A phenylalanine near the C-terminus of the target, a peptide ABC transporter substrate-binding protein from Planctomycetia, lay among the heavy and light loops of an antibody Fv. Every effect reported here rests on a computed assessment of a predicted structure, and nothing was measured.

Target: MVRQISEADWRILRQLEPIARDRFCDRILSEVVGRATDATVGSHERYLAVYRLLEKRDRALSDAFDGLRRSTAFLQLARMRSLGLITEEEFARFSPETRQVVAVFSGDSQA

Starting Fv: VH: EVQLVESGGGLIQPGGSLRLSCAASGLTLSKYAISWVRQAPGKGLEWVSVLFTPSFMFYAGSVKGRFTISRDNSKNTLYLQMNSLRAEDTAVYYCARSRFEKGMDVWGQGTTVTVSS VL: DIQMTQSPSSLSASVGDRVTITCRASQSVNSYLNWYQQKPGKAPKLLIYAASSLQSGVPSRFSGSGSGTDFTLTISSLQPEDFATYYCQQEYEFPVFTFGPGTKVDIK

Backbone model:
Amino acid sequence: MVRQISEADWRILRQLEPIARDRFCDRILSEVVGRATDATVGSHERYLAVYRLLEKRDRALSDAFDGLRRSTAFLQLARMRSLGLITEEEFARFSPETRQVVAVFSGDSQA
Amino acid sequence: EVQLVESGGGLIQPGGSLRLSCAASGLTLSKYAISWVRQAPGKGLEWVSVLFTPSFMFYAGSVKGRFTISRDNSKNTLYLQMNSLRAEDTAVYYCARSRFEKGMDVWGQGTTVTVSS
Amino acid sequence: DIQMTQSPSSLSASVGDRVTITCRASQSVNSYLNWYQQKPGKAPKLLIYAASSLQSGVPSRFSGSGSGTDFTLTISSLQPEDFATYYCQQEYEFPVFTFGPGTKVDIK
Repeated sequence: MVRQISEADWRILRQLEPIARDRFCDRILSEVVGRATDATVGSHERYLAVYRLLEKRDRALSDAFDGLRRSTAFLQLARMRSLGLITEEEFARFSPETRQVVAVFSGDSQA
Repeated sequence: EVQLVESGGGLIQPGGSLRLSCAASGLTLSKYAISWVRQAPGKGLEWVSVLFTPSFMFYAGSVKGRFTISRDNSKNTLYLQMNSLRAEDTAVYYCARSRFEKGMDVWGQGTTVTVSS
Repeated sequence: DIQMTQSPSSLSASVGDRVTITCRASQSVNSYLNWYQQKPGKAPKLLIYAASSLQSGVPSRFSGSGSGTDFTLTISSLQPEDFATYYCQQEYEFPVFTFGPGTKVDIK
């Protein structure tokens, strides 16, 4: 029988998830500001650019954060890490086993 | 050049056992998730098992309890131990490198298992 | 378990045609959906990963779209070498990386 994420690591992920989500939203909001304030583009075109940007970013947000549960934990942690939303110090808080599983998911393990 | 090569297929009677091997060259198996995928004659692809680490692996419901995935790092080889074989296990068995969010990007050529009286 | 379906199960088309194949999941798989091509007697070949990302070395006439439950593989101008069976595959739900049943593309 294969193991699920440990309860200790699950608690760490649950603590980090809202922080990572907020970081991603901060990045998205910075992009919105850039699009909205580009004086070289007309107001209607800027409005449409912001709309399209939010549509695209909402899919990435959903992929990383929606439906977080123990059975999806390793996948979603790997996604958060691949988006640069988890610092190396934060990642180091997870057990060696969890870090290895996530590294293997990414195809870039430090063996 | 990255290669995966399966071996160990053959003809076996129902209830028998076989061990498949997947030898890797150009990549270190312990750094990747590796799957077994099978294809019955004239049928589609069916995922069978994946190994992430020695303590983290999964099986399809149809093979759970009968098949065991494992790895020998010193030989850079993945194994599939198949016990209590059934006619429905007849298939070409592939090993494939699974990369998170990047699919199964390296496949072996397959080895054929036939379970028949 | 997430069930995957594909439509159509087979089709015939002429060289140069635009071909569209659909894949549906019984519940959302977000963008964790891959497409493979398999020619007779050969191993599958990855075409598209993450719903819409083109694998290295795959011709640009192949494209993928969709998210959630509904996905599409499109071949913009069918070539003789595209004669194959195409499979979708989800990688969202542990422990299962389920393939669709396949769509066979024959040349008319």

That phenylalanine was target Phe105. Binder residues are labelled heavy or light and numbered sequentially along each chain.

The first variant had leucine in place of heavy Tyr32, which rested against target Gly107. Carrying it, the binder was predicted to attach about as firmly as the starting design. Leucine only grazed target Val104, suggesting that the ring's contact mattered little.

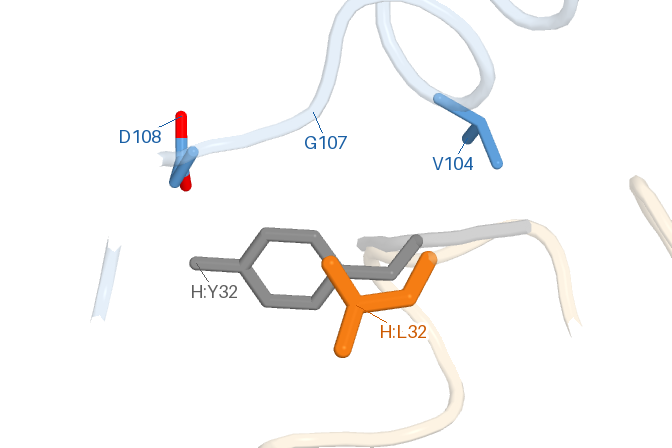
Leucine in place of heavy Tyr32 near target Val104, Gly107 and Asp108, with the old side chain gray, the new one orange and target residues blue. Dashes in these pictures mark polar contacts in a single prediction; the text follows the consensus of the predictions, so the two can differ.

Methionine in place of heavy Tyr32 was paired with isoleucine in place of light Phe94, which lay against target Phe74 and Phe105. In silico, the pair left affinity about the same. Methionine brushed Val104 and isoleucine kept only the Phe105 contact, so neither aromatic ring appeared essential.

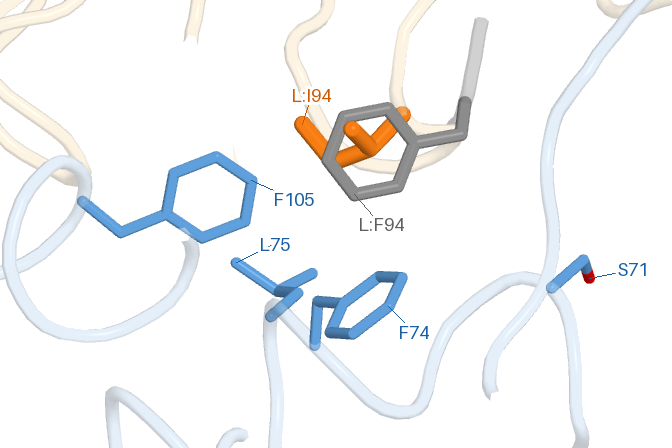
Isoleucine in place of light Phe94, with target Phe74, Leu75 and Phe105.

Histidine was tried in place of heavy Ala33, which lightly touched target Val104. Scoring placed it far below the running best, still the starting design. No reliable pose emerged; there was probably too little room for a ring.

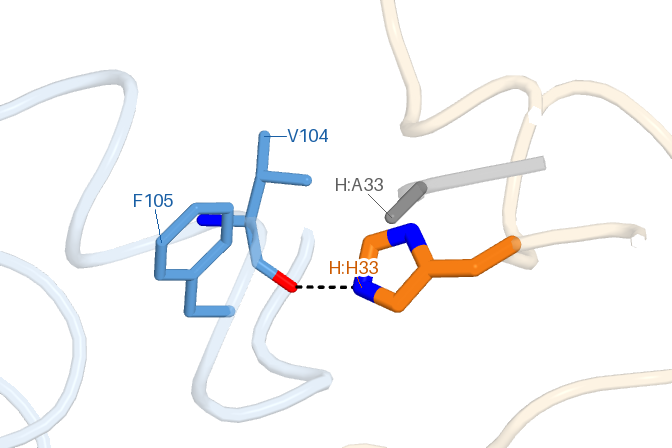
Histidine in place of heavy Ala33, with target Val104 and Phe105.

Valine in place of heavy Phe100 came with leucine in place of light Asn30. The phenylalanine contacted target Leu75, Ala78, Arg79 and Phe105 and made a main-chain hydrogen bond with Phe105. The asparagine lay against target Asp63 and bonded to the backbone of Ser62. The predicted interaction benefited, and this variant became the running best. Valine kept the main-chain bond and the Leu75 and Phe105 contacts, leucine touched only Asp63, and light Tyr92 gained contact with Leu75. The smaller heavy side chain may have fitted better, but the two effects could not be separated here.

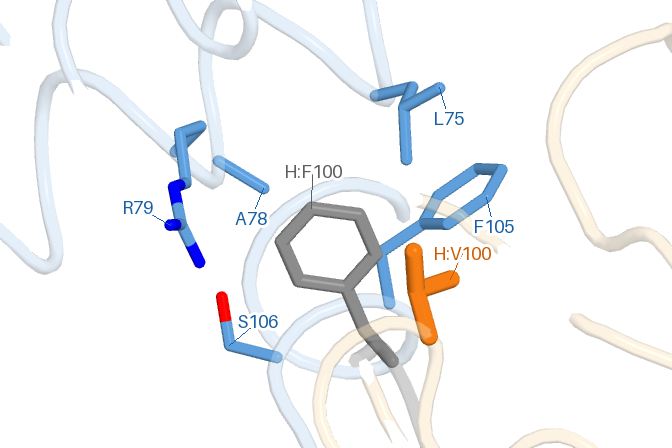
Valine in place of heavy Phe100, with target Leu75, Ala78, Arg79 and Phe105.

Aspartate was introduced in place of light Glu93, which had no steady target contact. The modelled complex was about as stable as before, and the mutation was not kept. Aspartate merely skimmed target Ser71, consistent with a peripheral position.

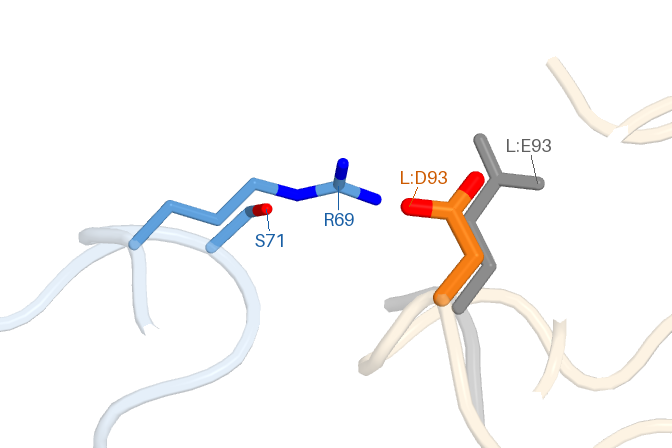
Aspartate in place of light Glu93, with target Arg69 and Ser71.

Proline was put in place of light Tyr32, which hydrogen-bonded to the backbone of target Asp63 and lay against Asp63, Leu75 and Arg79's neighborhood in the site. This binder was predicted to attach less firmly, and its pose was uncertain. Proline lacks the tyrosine's reach and hydrogen-bond donor, and may also have distorted the loop.

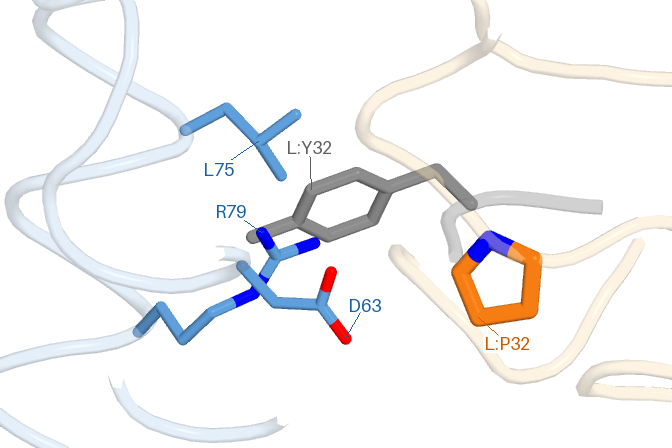
Proline in place of light Tyr32, with target Asp63, Leu75 and Arg79.

Histidine in place of heavy Gly26 altered a position with no steady target contact. Computed affinity was essentially unchanged. Histidine made no lasting contact either, presumably being too far from the site.

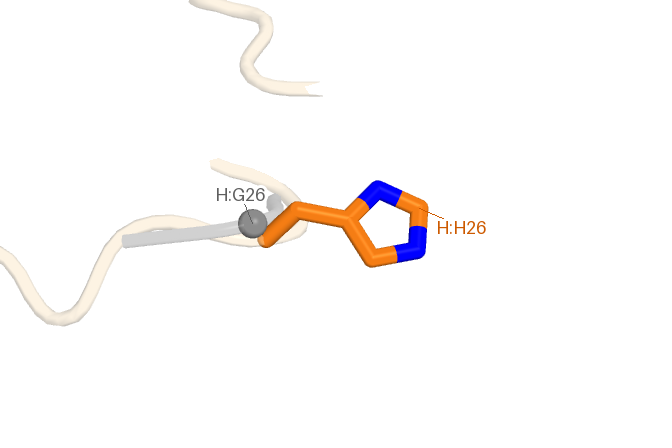
Histidine in place of heavy Gly26, with no target residue close enough to be drawn.

The next variant had leucine in place of light Glu91, which only grazed target Leu75. Its predicted binding ranked above the running best, and it was carried forward. Leucine touched Leu75 just as lightly, so the contacts did not explain the gain. Removing a charge near a hydrophobic surface may have helped.

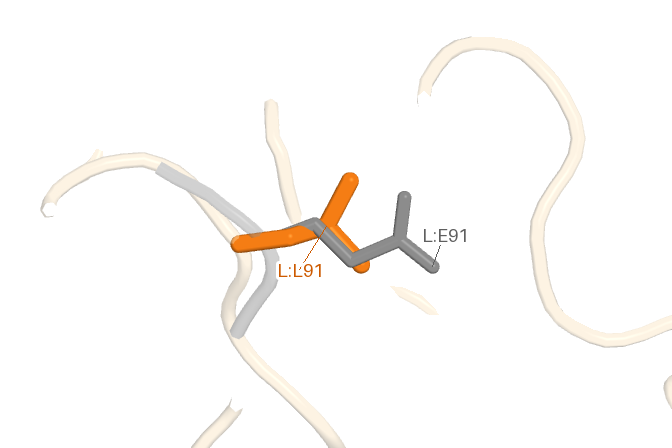
Leucine in place of light Glu91, with no target residue close enough to be drawn.

Threonine in place of heavy Glu101 was combined with serine in place of light Phe94. The glutamate had hydrogen-bonded to target Ser82, and the phenylalanine had rested on Phe105. The modelled interaction was largely unaffected, and the pair was not kept. Threonine brushed target Phe105 and Ser106, while serine held no steady contact, suggesting that both original contacts were dispensable.

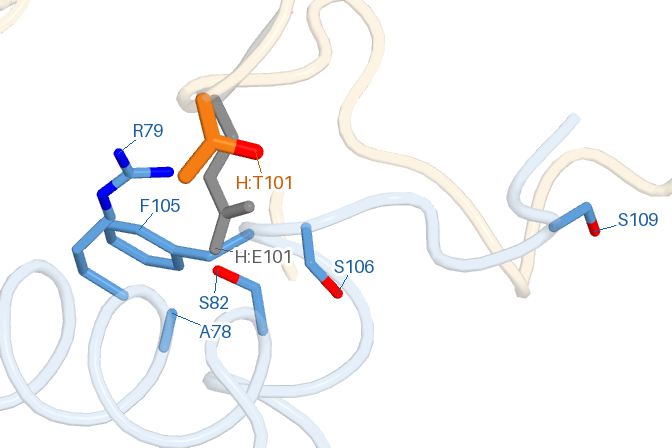
Threonine in place of heavy Glu101, with target Arg79, Ser82, Phe105 and Ser106.

Serine was tested in place of heavy Phe56, which lay against target Arg3, Phe74 and Val101. The complex was predicted to be about equally stable, and the running best stood. Serine hydrogen-bonded to target Glu97, and heavy Ala33 and light Phe97 gained contact with Phe105, perhaps offsetting the lost ring.

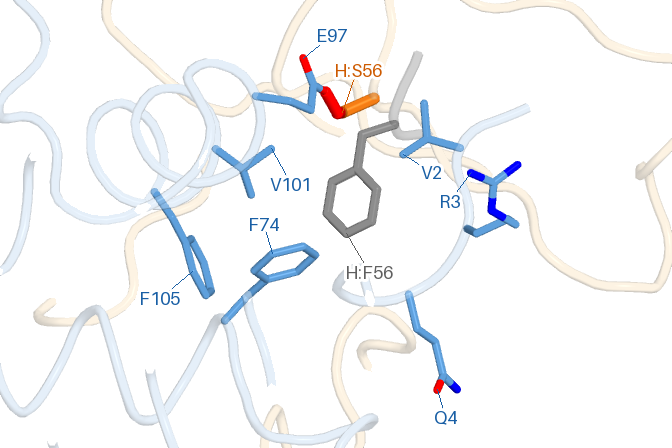
Serine in place of heavy Phe56, with target Arg3, Phe74, Glu97 and Val101.

Aspartate in place of light Glu93 was tried again, now alongside light Leu91, where the glutamate formed a salt bridge with target Arg69. The binder was predicted to attach far more firmly and became the running best. Aspartate had no steady contact, but heavy Val100 gained target Ala78 and Arg79, and heavy Glu101 settled against Arg79 while losing its bond to Ser82. Giving up the bridge may have let the Fv seat better. The earlier neutral result suggested that the benefit depended on light Leu91.

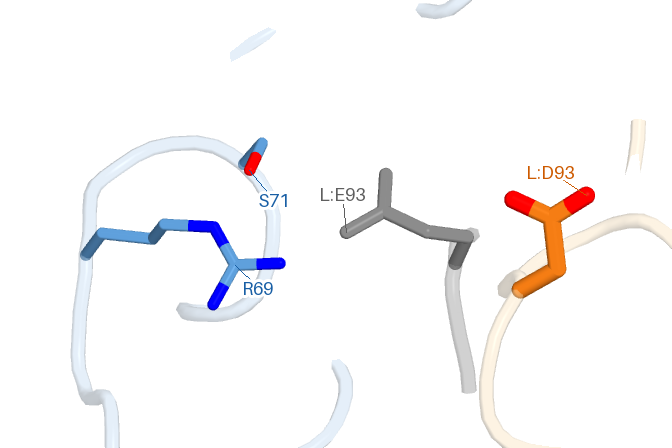
Aspartate in place of light Glu93, with target Arg69 and Ser71.

Valine in place of heavy Ala33 accompanied tryptophan in place of heavy Arg99. The alanine made a main-chain hydrogen bond with target Val104, and the arginine skimmed Phe105, Gly107 and Asp108. In silico, affinity fell sharply. Valine contacted Val104 and Phe105 without that bond, tryptophan lay against Gly107 and Asp108, and heavy Phe52 lost target Val101 and Val104. Crowding at heavy position 33 would agree with the histidine result, although either mutation could have been responsible.

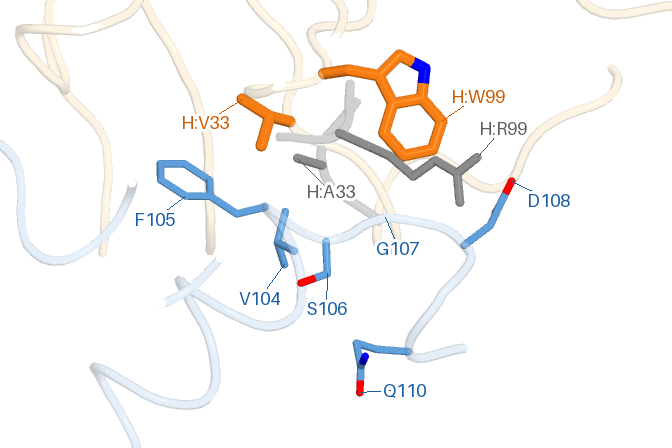
Tryptophan in place of heavy Arg99 and valine in place of heavy Ala33, with target Val104, Phe105, Gly107 and Asp108.

Phenylalanine was restored in place of heavy Val100, which contacted target Ala78, Arg79 and Phe105 and bonded to the Phe105 backbone. Its predicted binding ranked below the running best. The ring kept these contacts and added Leu75 and Ser106, but heavy Glu101 and light Tyr32 no longer rested against Arg79. Its bulk probably displaced neighboring contacts, which supported a role for valine in the earlier paired gain.

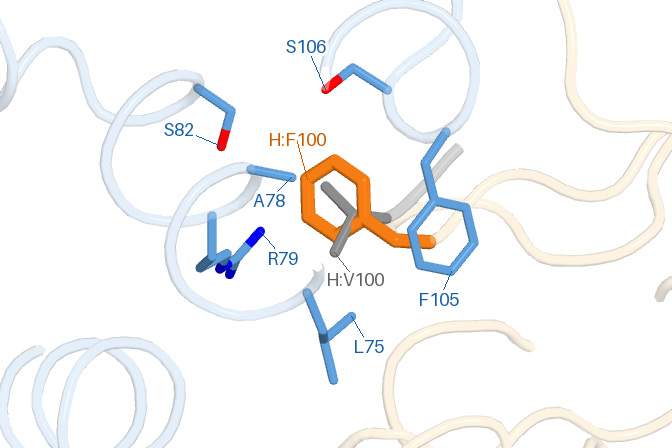
Phenylalanine in place of heavy Val100, with target Leu75, Ala78, Arg79 and Phe105.

Tryptophan in place of heavy Val100 changed the same residue beside target Ala78, Arg79 and Phe105. The computed interaction suffered greatly. Tryptophan also reached Leu75, Ser82 and Ser106, hydrogen-bonding to the last, yet the same neighboring contacts with Arg79 were lost. The penalty grew with side-chain size, as expected for a cramped space.

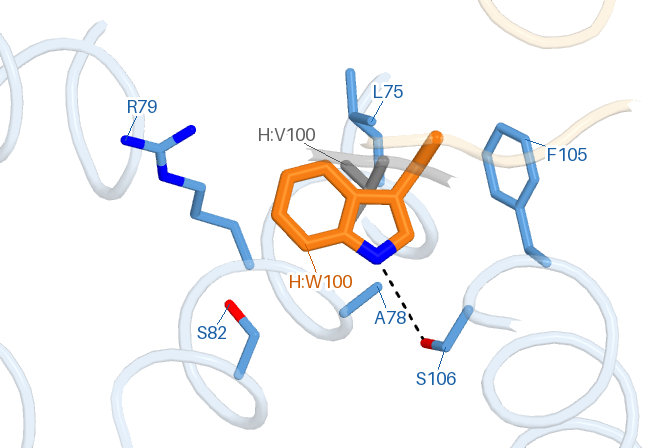
Tryptophan in place of heavy Val100, with target Ala78, Arg79, Ser82, Phe105 and Ser106.

Aspartate was substituted in place of heavy Glu101, which lay against target Arg79 and formed a salt bridge with it. Predicted stability was about the same, and the mutation was not kept. The shorter acid only brushed Arg79 and Ser82, so the bridge seemed to contribute little.

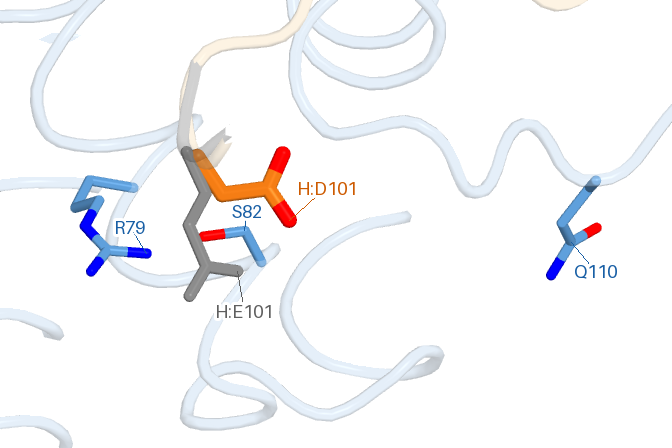
Aspartate in place of heavy Glu101, with target Arg79 and Ser82.

Tryptophan was tried in place of light Tyr32, which bonded to the backbone of target Asp63 and contacted Asp63, Leu75 and Arg79. This binder was predicted to attach far less firmly. Tryptophan kept all those contacts, although heavy Glu101 no longer rested against Arg79 and light Tyr92 lost Leu75. The larger ring may have disturbed its neighbors, but the contacts explained the size of the loss only poorly.

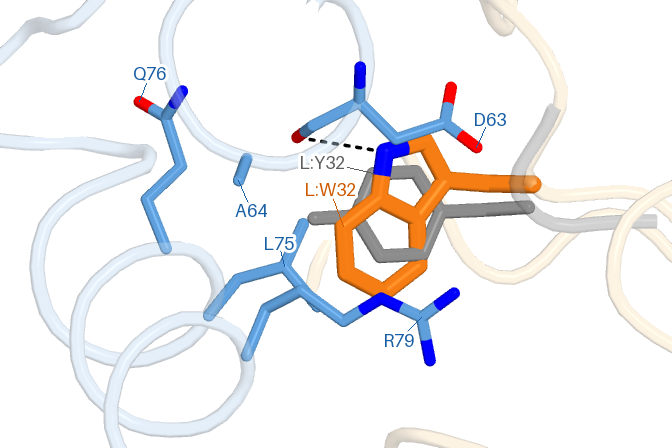
Tryptophan in place of light Tyr32, with target Asp63, Leu75 and Arg79.

The best design overall carried heavy Val100 with light Leu30, Leu91 and Asp93. Its predicted binding was far better than that of the start, and its interface was modelled with confidence.

Final Fv: VH: EVQLVESGGGLIQPGGSLRLSCAASGLTLSKYAISWVRQAPGKGLEWVSVLFTPSFMFYAGSVKGRFTISRDNSKNTLYLQMNSLRAEDTAVYYCARSRVEKGMDVWGQGTTVTVSS VL: DIQMTQSPSSLSASVGDRVTITCRASQSVLSYLNWYQQKPGKAPKLLIYAASSLQSGVPSRFSGSGSGTDFTLTISSLQPEDFATYYCQQLYDFPVFTFGPGTKVDIK

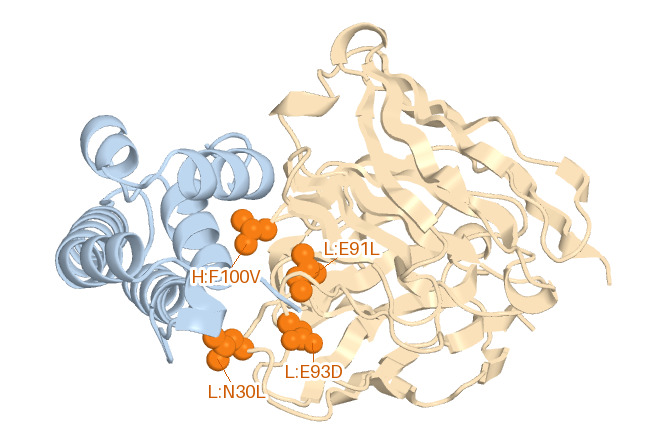
The final complex, with the target pale blue, the binder pale orange and side chains that differ from the start as orange spheres.

The predictions favored main-chain hydrogen bonds to target Val104 and Phe105 from compact residues: alanine at heavy 33 and valine at heavy 100. Heavy Phe52 and light Phe97, neither of them varied, supplied aromatic contacts with Phe105. Light 32 was best as tyrosine, bonding to the Asp63 backbone while lying against Leu75 and Arg79. Leucine was preferred to glutamate at light 91 and, with it present, aspartate to glutamate at light 93. Light Leu30 was never tested alone.

Heavy 26, 32, 56 and 101 and light 94 tolerated the replacements tried, and neither salt bridge, to target Arg69 or Arg79, appeared necessary. The predictions argued against added bulk at heavy 33, aromatic rings at heavy 100, and proline or tryptophan at light 32. At this site they favored a close fit over a larger side chain that touched more of the target.